# Side-chain changes in a minibinder against an Actinomadura nucleotidyltransferase domain-containing protein

The target is a nucleotidyltransferase domain-containing protein from Actinomadura.

Target sequence: MPLPLGGARCEDGGVRPREVAALAAARSMYHERPDYRVELLARTNLVTARLGGTLLARSRACLFVDEQDHGLAVYFPEEAVDFARLEPTGRRTVCPFKGEAVHWRASGGGGPGIAWAYPEPFPQVARLAGHVAFDLDAVGVTLGAGVFTGVRP

Starting binder sequence: MEEVTRRVRGITFAITEIPGPDGRPRYRVRVVRSDSPDFSPDDDDYDVEAYLDENPDDDGDLSLIVTLSKKGKKTRLFRVFVR

Predicted starting complex, target first:
Amino acid sequence: MPLPLGGARCEDGGVRPREVAALAAARSMYHERPDYRVELLARTNLVTARLGGTLLARSRACLFVDEQDHGLAVYFPEEAVDFARLEPTGRRTVCPFKGEAVHWRASGGGGPGIAWAYPEPFPQVARLAGHVAFDLDAVGVTLGAGVFTGVRP
Amino acid sequence: MEEVTRRVRGITFAITEIPGPDGRPRYRVRVVRSDSPDFSPDDDDYDVEAYLDENPDDDGDLSLIVTLSKKGKKTRLFRVFVR
């Protein structure tokens, strides 16, 4: 079954990252900014994401994304995300260095977007495919297991 | 014992290596300057935690993943190189 090019505006819920991955990648700015740094760090720390008391994701297979002007972000493998707690917003945004993002909000709330993914990231950050990030102003993230260094003076 | 300072995205961290279990180092981290009103060094309404970056295949650089968190709502993450 061919993907609907002219009908990419699918209003059914659950626009999955792979459905968006059928779209042609937006033109990246790496040729204009070859020194722009996006580093993807696979780590085994246990990472947990919660919206209030509700668990949205927990994984030891997260990607930490160290991006030049945006700092460190955490991306969960989509398999670790409880999509029953999320609903797609239908909004699309474009990052000139990562690609086109799709977004989710908390289920049943009608609230703002709190999560996003790049279903077909640019080749330079291809490993982002299949991963989901959360808005850390709304979603509390904790790191576990590792050498603990957090003692305050 | 040796304290280093690092500035990352408007936050200045002071980092001290301390002895840890089994000869593995641990790191104490505090905010000493902040452009953000949410994470002022004079306030005590947020937590600072640091975790050694556990990827041994990195190019010999040593870094921490530092989190600043405020009462379960705001979490900011930083990669902070210590050497």

All structures and binding effects described here are computed predictions, and none is an experimental measurement.

1. The first round applies S36D to the starting design, placing a negative charge at a binder loop position that has no stable contact with the target. Predicted affinity falls. Asp36 makes no lasting contact either. Elsewhere, binder Glu54 loses its hydrogen bond to target Thr44, while binder Lys74 settles against target Asp137. The contacts do not explain how the change produces these effects, and the starting design remains the running best.

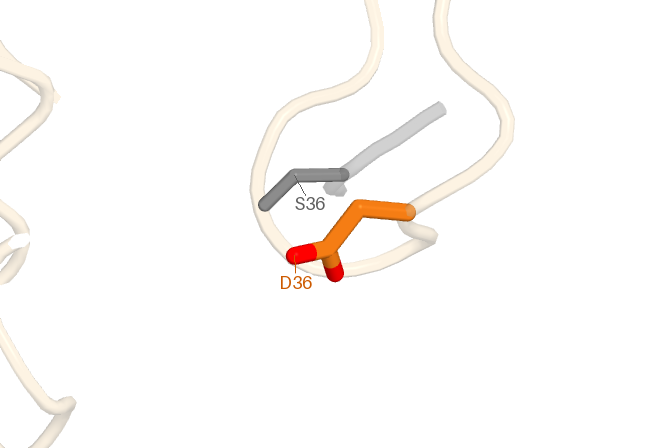
S36D, with the old side chain in gray and the new in orange; target residues, blue in other close-ups, are too distant to be drawn. Each close-up shows one of several predicted models, with close polar atoms joined by dashes; the discussion ignores those that don't recur across predictions.

2. R26T, R28T and L77S are made together. Binder Arg26 and Arg28, on strand 3, only graze the target's C-terminal tail, whereas binder Leu77, on strand 6, rests against target Phe64 and Leu72. The calculation strongly disfavors the combination, which is discarded. The variant cannot be placed reliably on the target. Putting a small polar serine against a hydrophobic patch is a plausible cause, although the arginine changes may contribute.

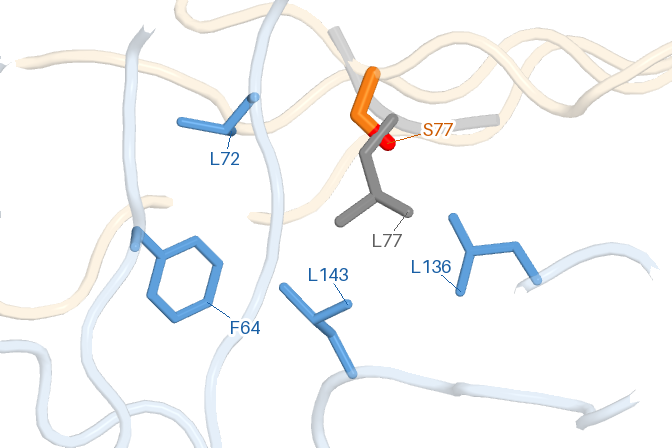
L77S, shown with target Phe64, Leu72, Leu136 and Leu143.

3. This round combines the binder loop changes E54D, N55D and T75A. In the running best, Glu54 hydrogen-bonds to target Thr44, Asn55 lies against target Arg43, and Thr75 shares a backbone hydrogen bond with target Leu136. Predicted affinity falls, and none of the changes is kept. No dependable binding geometry emerges, so the loss cannot be traced to a particular contact or change.

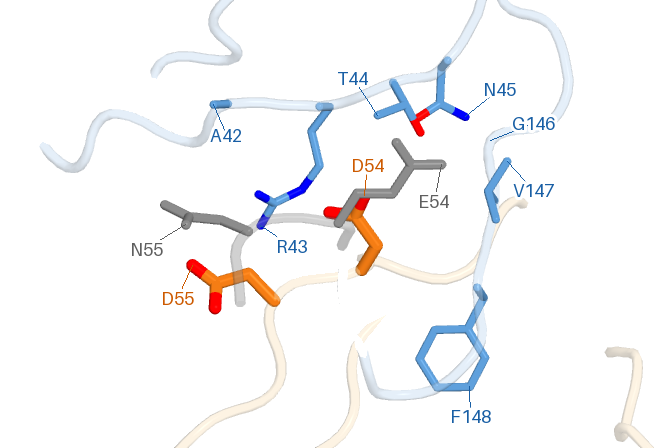
E54D and N55D, near target Arg43, Thr44, Asn45 and Phe148.

4. R79Q removes a positive charge from binder strand 6. Arg79 forms salt bridges with target Glu39 and Asp66 and leans on target Leu41 and Leu72, though it also sits near the like charge of target Arg43. A large fall in predicted affinity follows, and arginine stays. The variant has no well-defined position on the target. Glutamine is shorter and neutral, so the lost salt bridges and reach probably outweigh any relief from repulsion.

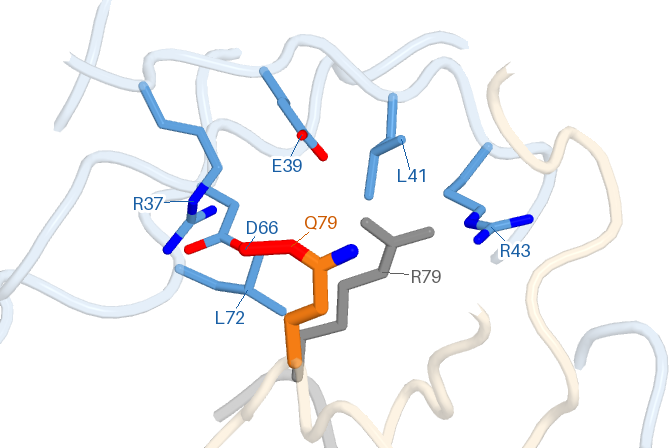
R79Q, among target Glu39, Leu41, Arg43, Asp66 and Leu72.

5. M1P, R7E and I65L are introduced together. Binder Met1 and Arg7 have no persistent target contacts, while Ile65, on strand 5, sits against target Phe64, Leu72 and Leu143. Predicted affinity rises, and all three changes enter the running best. Pro1 and Glu7 stay out of contact, and Leu65 only brushes the same patch along with target Arg43 and Asn45. The binder shifts, bringing its Glu54 onto target Phe148 and moving its Leu77 from target Phe64 to Ala73 and Leu136. Binder Tyr51 loses its hydrogen bond to the backbone of target Leu143. Leucine's different branching may permit this reseating, but its effect is not isolated.

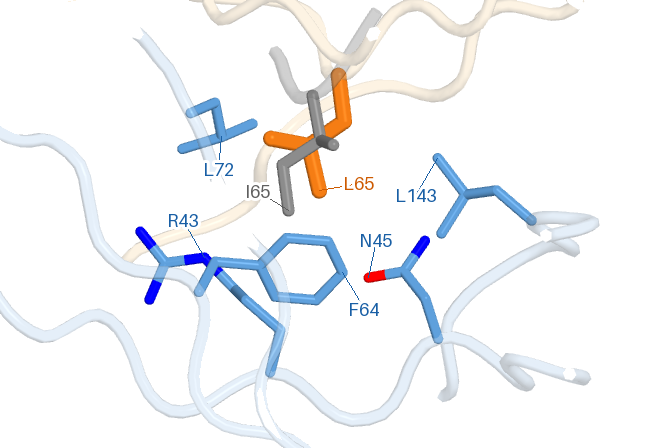
I65L, with target Arg43, Asn45, Phe64, Leu72 and Leu143.

6. E49D shortens an acidic side chain on binder strand 4, where Glu49 makes only glancing contact with target Leu143. Predicted affinity is essentially unchanged, and the running best keeps glutamate. Asp49 has no stable partner. Binder Asp58 gains a salt bridge with target Arg43, while binder Arg9 and Leu77 lose contact with target Asp69 and Leu136, respectively. Side-chain length probably matters little at this peripheral site.

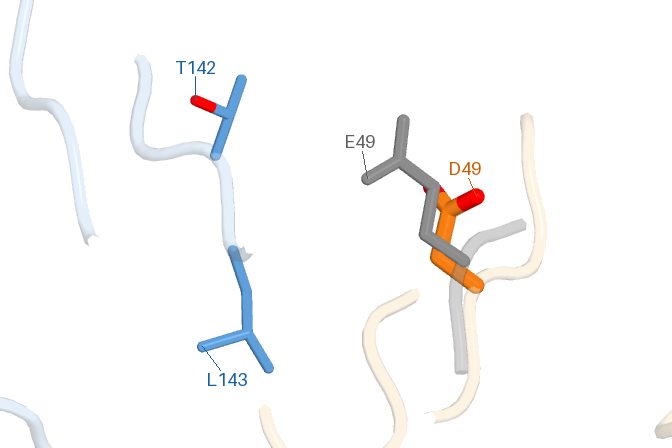
E49D, beside target Thr142 and Leu143.

7. L77F puts an aromatic ring in place of binder Leu77, which nestles among target Leu72, Ala73, Val74 and Leu136. The change is disfavored by the calculation and is not retained. Phe77 keeps these partners except Ala73 and also reaches target Val141 and Leu143. The binder moves, however, and its Thr75 loses hydrogen bonds to the backbone of target Leu136 and Val141. The larger ring may gain its hydrophobic contacts by displacing the neighboring loop.

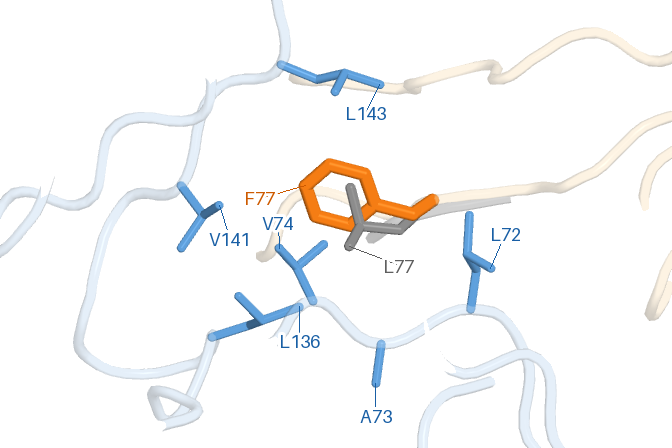
L77F, with target Leu72, Val74, Leu136, Val141 and Leu143.

8. E54D is made alone, trimming a methylene from the binder loop residue that rests on target Phe148. The calculation shows no clear preference, so Glu54 remains. Asp54 hydrogen-bonds to target Thr44 and to the backbone of target Val147 and Phe148, and it lies against target Gly146 and Phe148. These added bonds may only repay the cost of drawing a carboxylate out of water.

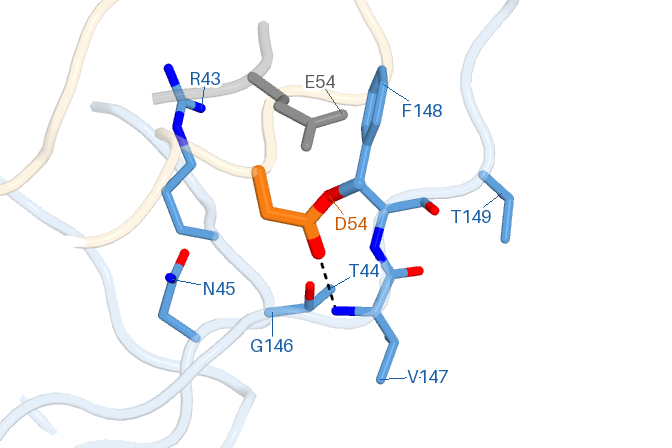
E54D, with target Thr44, Gly146, Val147 and Phe148.

9. The changes in this round are E54G, L65A and L77R. Binder Glu54 contacts target Phe148, binder Leu65 lightly touches the patch around target Phe64, and binder Leu77 meets target Leu72, Ala73, Val74 and Leu136. Predicted affinity falls sharply, leaving the running best as it was. The model finds no reliable bound arrangement. Arginine brings a charge to a nonpolar site, alanine removes hydrophobic bulk, and glycine can loosen the loop, so any of them could contribute.

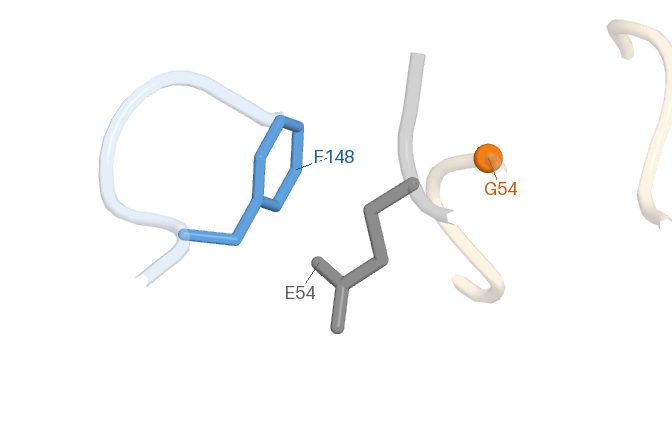
E54G and target Phe148, with the variant overlaid on the earlier design's pose.

10. L65I, T67S and R79E are combined. Binder Leu65 skims the target's Phe64 patch, its strand neighbor Thr67 touches target Leu143, and binder Arg79 pairs with target Glu39 and Asp66. This set is strongly disfavored by the calculation and is dropped. Ile65 rests on target Phe64, Leu72 and Leu143, but Ser67 has no lasting contact. Glu79 forms a salt bridge with target Arg43 while facing the like charge of target Asp66. The binder shifts, and its Thr75 loses its hydrogen bonds to the target backbone. Charge reversal is a likely contributor, given the effect of R79Q alone.

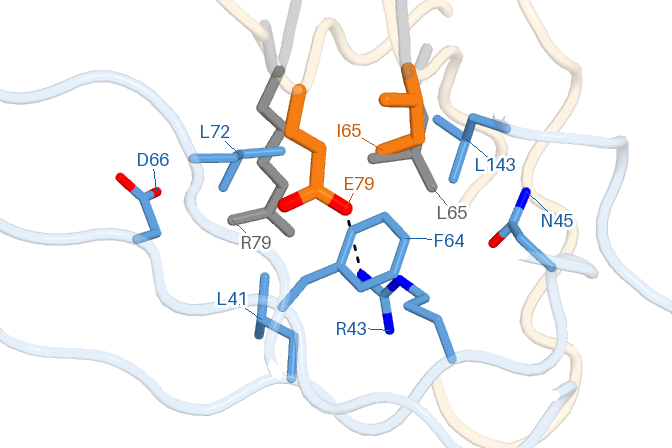
R79E and L65I, with target Arg43, Phe64, Asp66, Leu72 and Leu143.

11. E54M, L65W and T67I add nonpolar bulk to the binder. Beforehand, Glu54 lies on target Phe148, Leu65 grazes the region around target Phe64, and Thr67 meets target Leu143. The result is a steep fall in predicted affinity, and the running best stands. Met54 and Ile67 keep their predecessors' partners, while Trp65 presses on target Arg43, Phe64, Leu72 and Leu143. In the shifted complex, binder Leu77 leaves target Ala73 and Val74 for Phe64. Tryptophan may be too large for the earlier seating, though it is not tested alone.

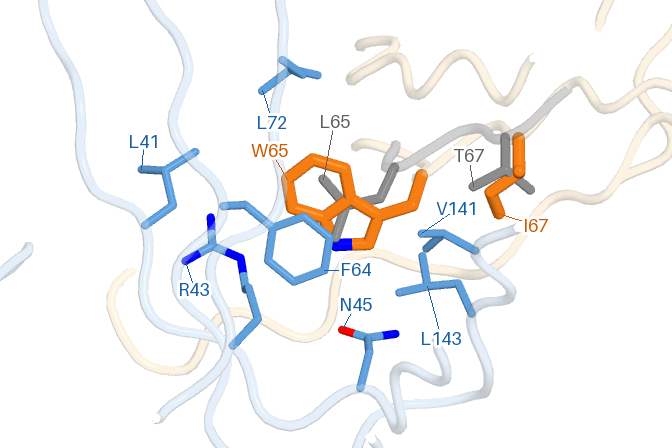
L65W and T67I, with target Arg43, Phe64, Leu72 and Leu143.

12. L52I moves the side-chain branch point of a residue on binder strand 4 that has no stable target contact. The calculation favors the change, and it is carried into the running best. Ile52 hydrogen-bonds through its backbone to target Asn45. As the binder shifts, its Tyr51 regains the hydrogen bond to the backbone of target Leu143, and its Glu54 leaves target Phe148 to make backbone hydrogen bonds with target Thr44. Binder Tyr51 and Thr67 give up contact with target Ala145 and Leu143, respectively. Because β-branched residues suit strands, isoleucine may act indirectly by holding this segment in position for hydrogen bonding.

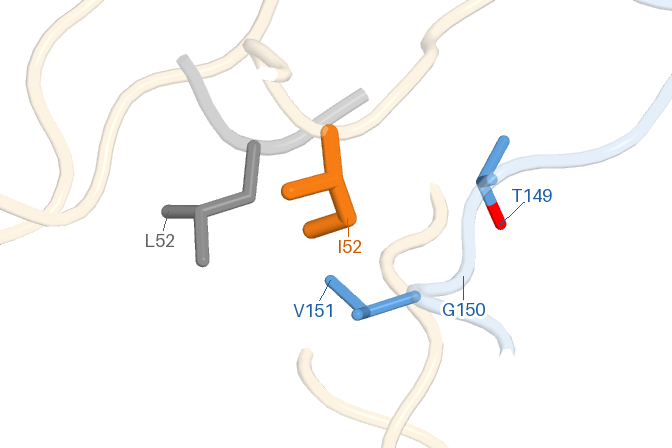
L52I, with target Thr149, Gly150 and Val151.

13. E54D, T75S and F78Y are each chemically conservative. Binder Glu54 now hydrogen-bonds to target Thr44 and Asn45 and forms a salt bridge with target Arg60. Binder Thr75 bonds to the backbone of target Leu136 and Val141, and binder Phe78 just reaches target Leu72. Predicted affinity falls a long way, and the set is rejected. Asp54 keeps its backbone bonds but loses the salt bridge and the side-chain bond to Thr44. Ser75 merely brushes Leu136, and Tyr78 remains marginal. Binder Gly72 and Lys74 also lose their backbone pairing with the target. Shorter reach at position 54 and a looser loop around position 75 may both matter.

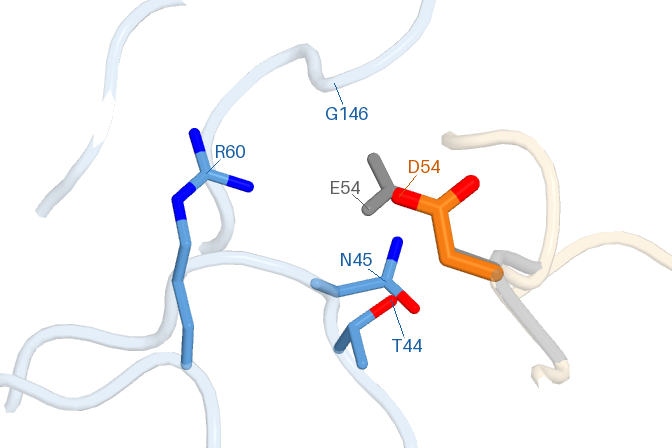
E54D, with target Thr44, Asn45, Arg60 and Gly146.

14. D22N neutralizes a binder loop residue that makes no sustained contact with the target. It is disfavored by the calculation, so Asp22 is kept. Asn22 likewise has no partner, yet the binder moves. Its Arg24 meets target Phe148, while its Tyr51, Ile52 and Glu54 lose hydrogen bonds gained in round 12. The local contacts do not explain this rearrangement.

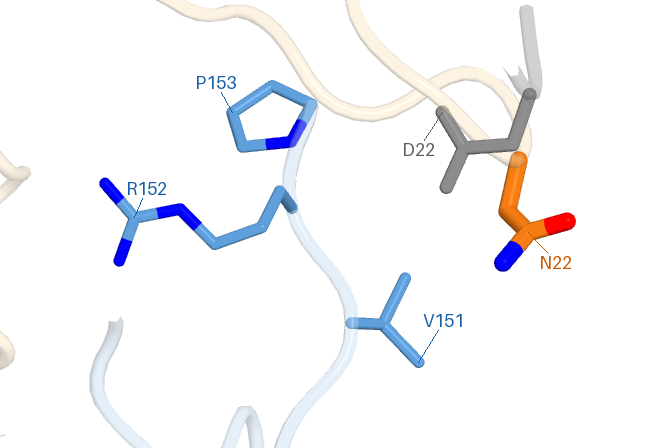
D22N, near target Val151, Arg152 and Pro153.

15. E7R, P56D and R79P are made together. Binder Glu7 has no stable target contact, binder Pro56 lies against target Thr44, and binder Arg79 now rests on target Leu41, close to target Arg43. The calculation heavily disfavors the variant, and nothing is carried forward. No trustworthy complex is obtained. Proline lacks a backbone amide hydrogen and may distort strand 6, while removing Pro56 may relax an interface loop, but these effects cannot be separated.

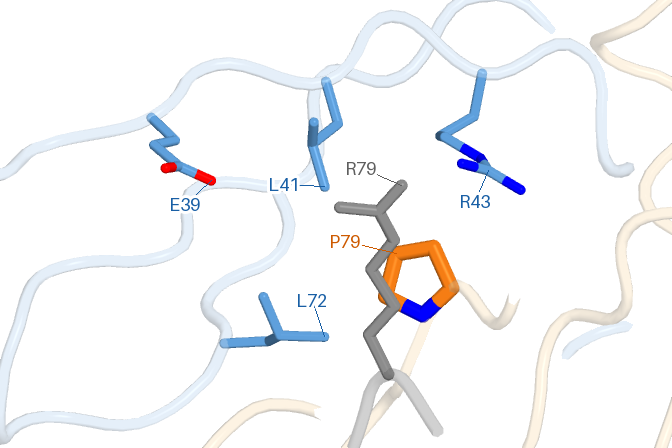
R79P, with target Glu39, Leu41, Arg43 and Leu72.

16. R9K preserves the positive charge of a binder loop residue that lies against target Gly71. Predicted affinity falls, and the running best retains arginine. Lys9 only skims target Asp69, His70 and Gly71. The binder shifts, and its Tyr51, Ile52 and Glu54 lose hydrogen bonds to target Leu143, Asn45 and Thr44, respectively. Arginine's flat guanidinium group may fit this target loop in a way that charge alone cannot reproduce.

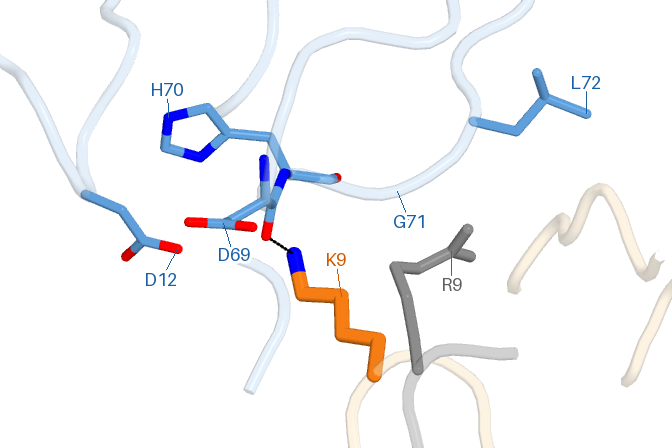
R9K, with target Asp69, His70 and Gly71.

The best design overall comes from round 12. It carries M1P, R7E, L52I and I65L, and its predicted affinity is far above that of the starting design, with a confidently modelled interface.

Final binder sequence: PEEVTREVRGITFAITEIPGPDGRPRYRVRVVRSDSPDFSPDDDDYDVEAYIDENPDDDGDLSLLVTLSKKGKKTRLFRVFVR

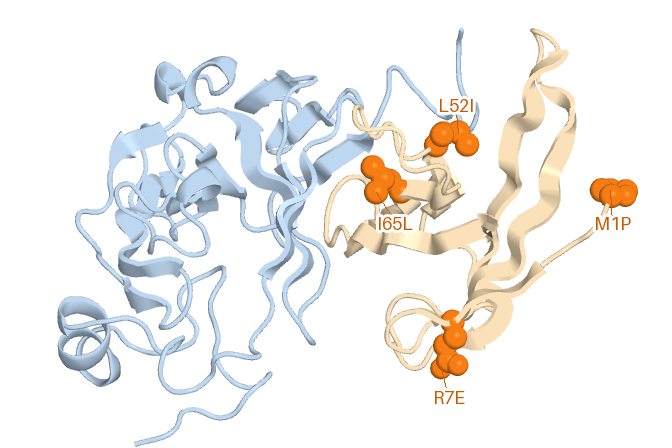
The final complex, with the target in pale blue, the binder in pale orange and side chains that differ from the start as orange spheres.

The predictions favor medium-sized aliphatic side chains against the target's hydrophobic surface, with binder Leu65 on target Phe64 and Leu143 and binder Leu77 on target Leu72 and Val74. Phenylalanine at 77 is disfavored alone. Serine or arginine there, and alanine or tryptophan at 65, appear only in strongly disfavored combinations.

Around this surface, the predictions favor hydrogen bonds that involve the backbone. Binder Tyr51, Ile52 and Glu54 engage target Leu143, Asn45 and Thr44, while binder Gly72, Lys74 and Thr75 pair with the target segment from Leu136 to Val141. Isoleucine is preferred to leucine at 52. Glutamate at 54, which reaches target Arg60, and threonine at 75 seem worth keeping, although that evidence comes from combined changes.

Arginine is favored at binder positions 9 and 79, even though the early salt bridges of Arg79 are absent from the final model. Binder Asp53 and Asn55 supply polar partners for target Arg43. The predictions argue against lysine at 9, removal of the positive charge at 79, and added bulk that unseats neighboring contacts. They also disfavor D22N and S36D, so positions outside the interface cannot be assumed free to vary.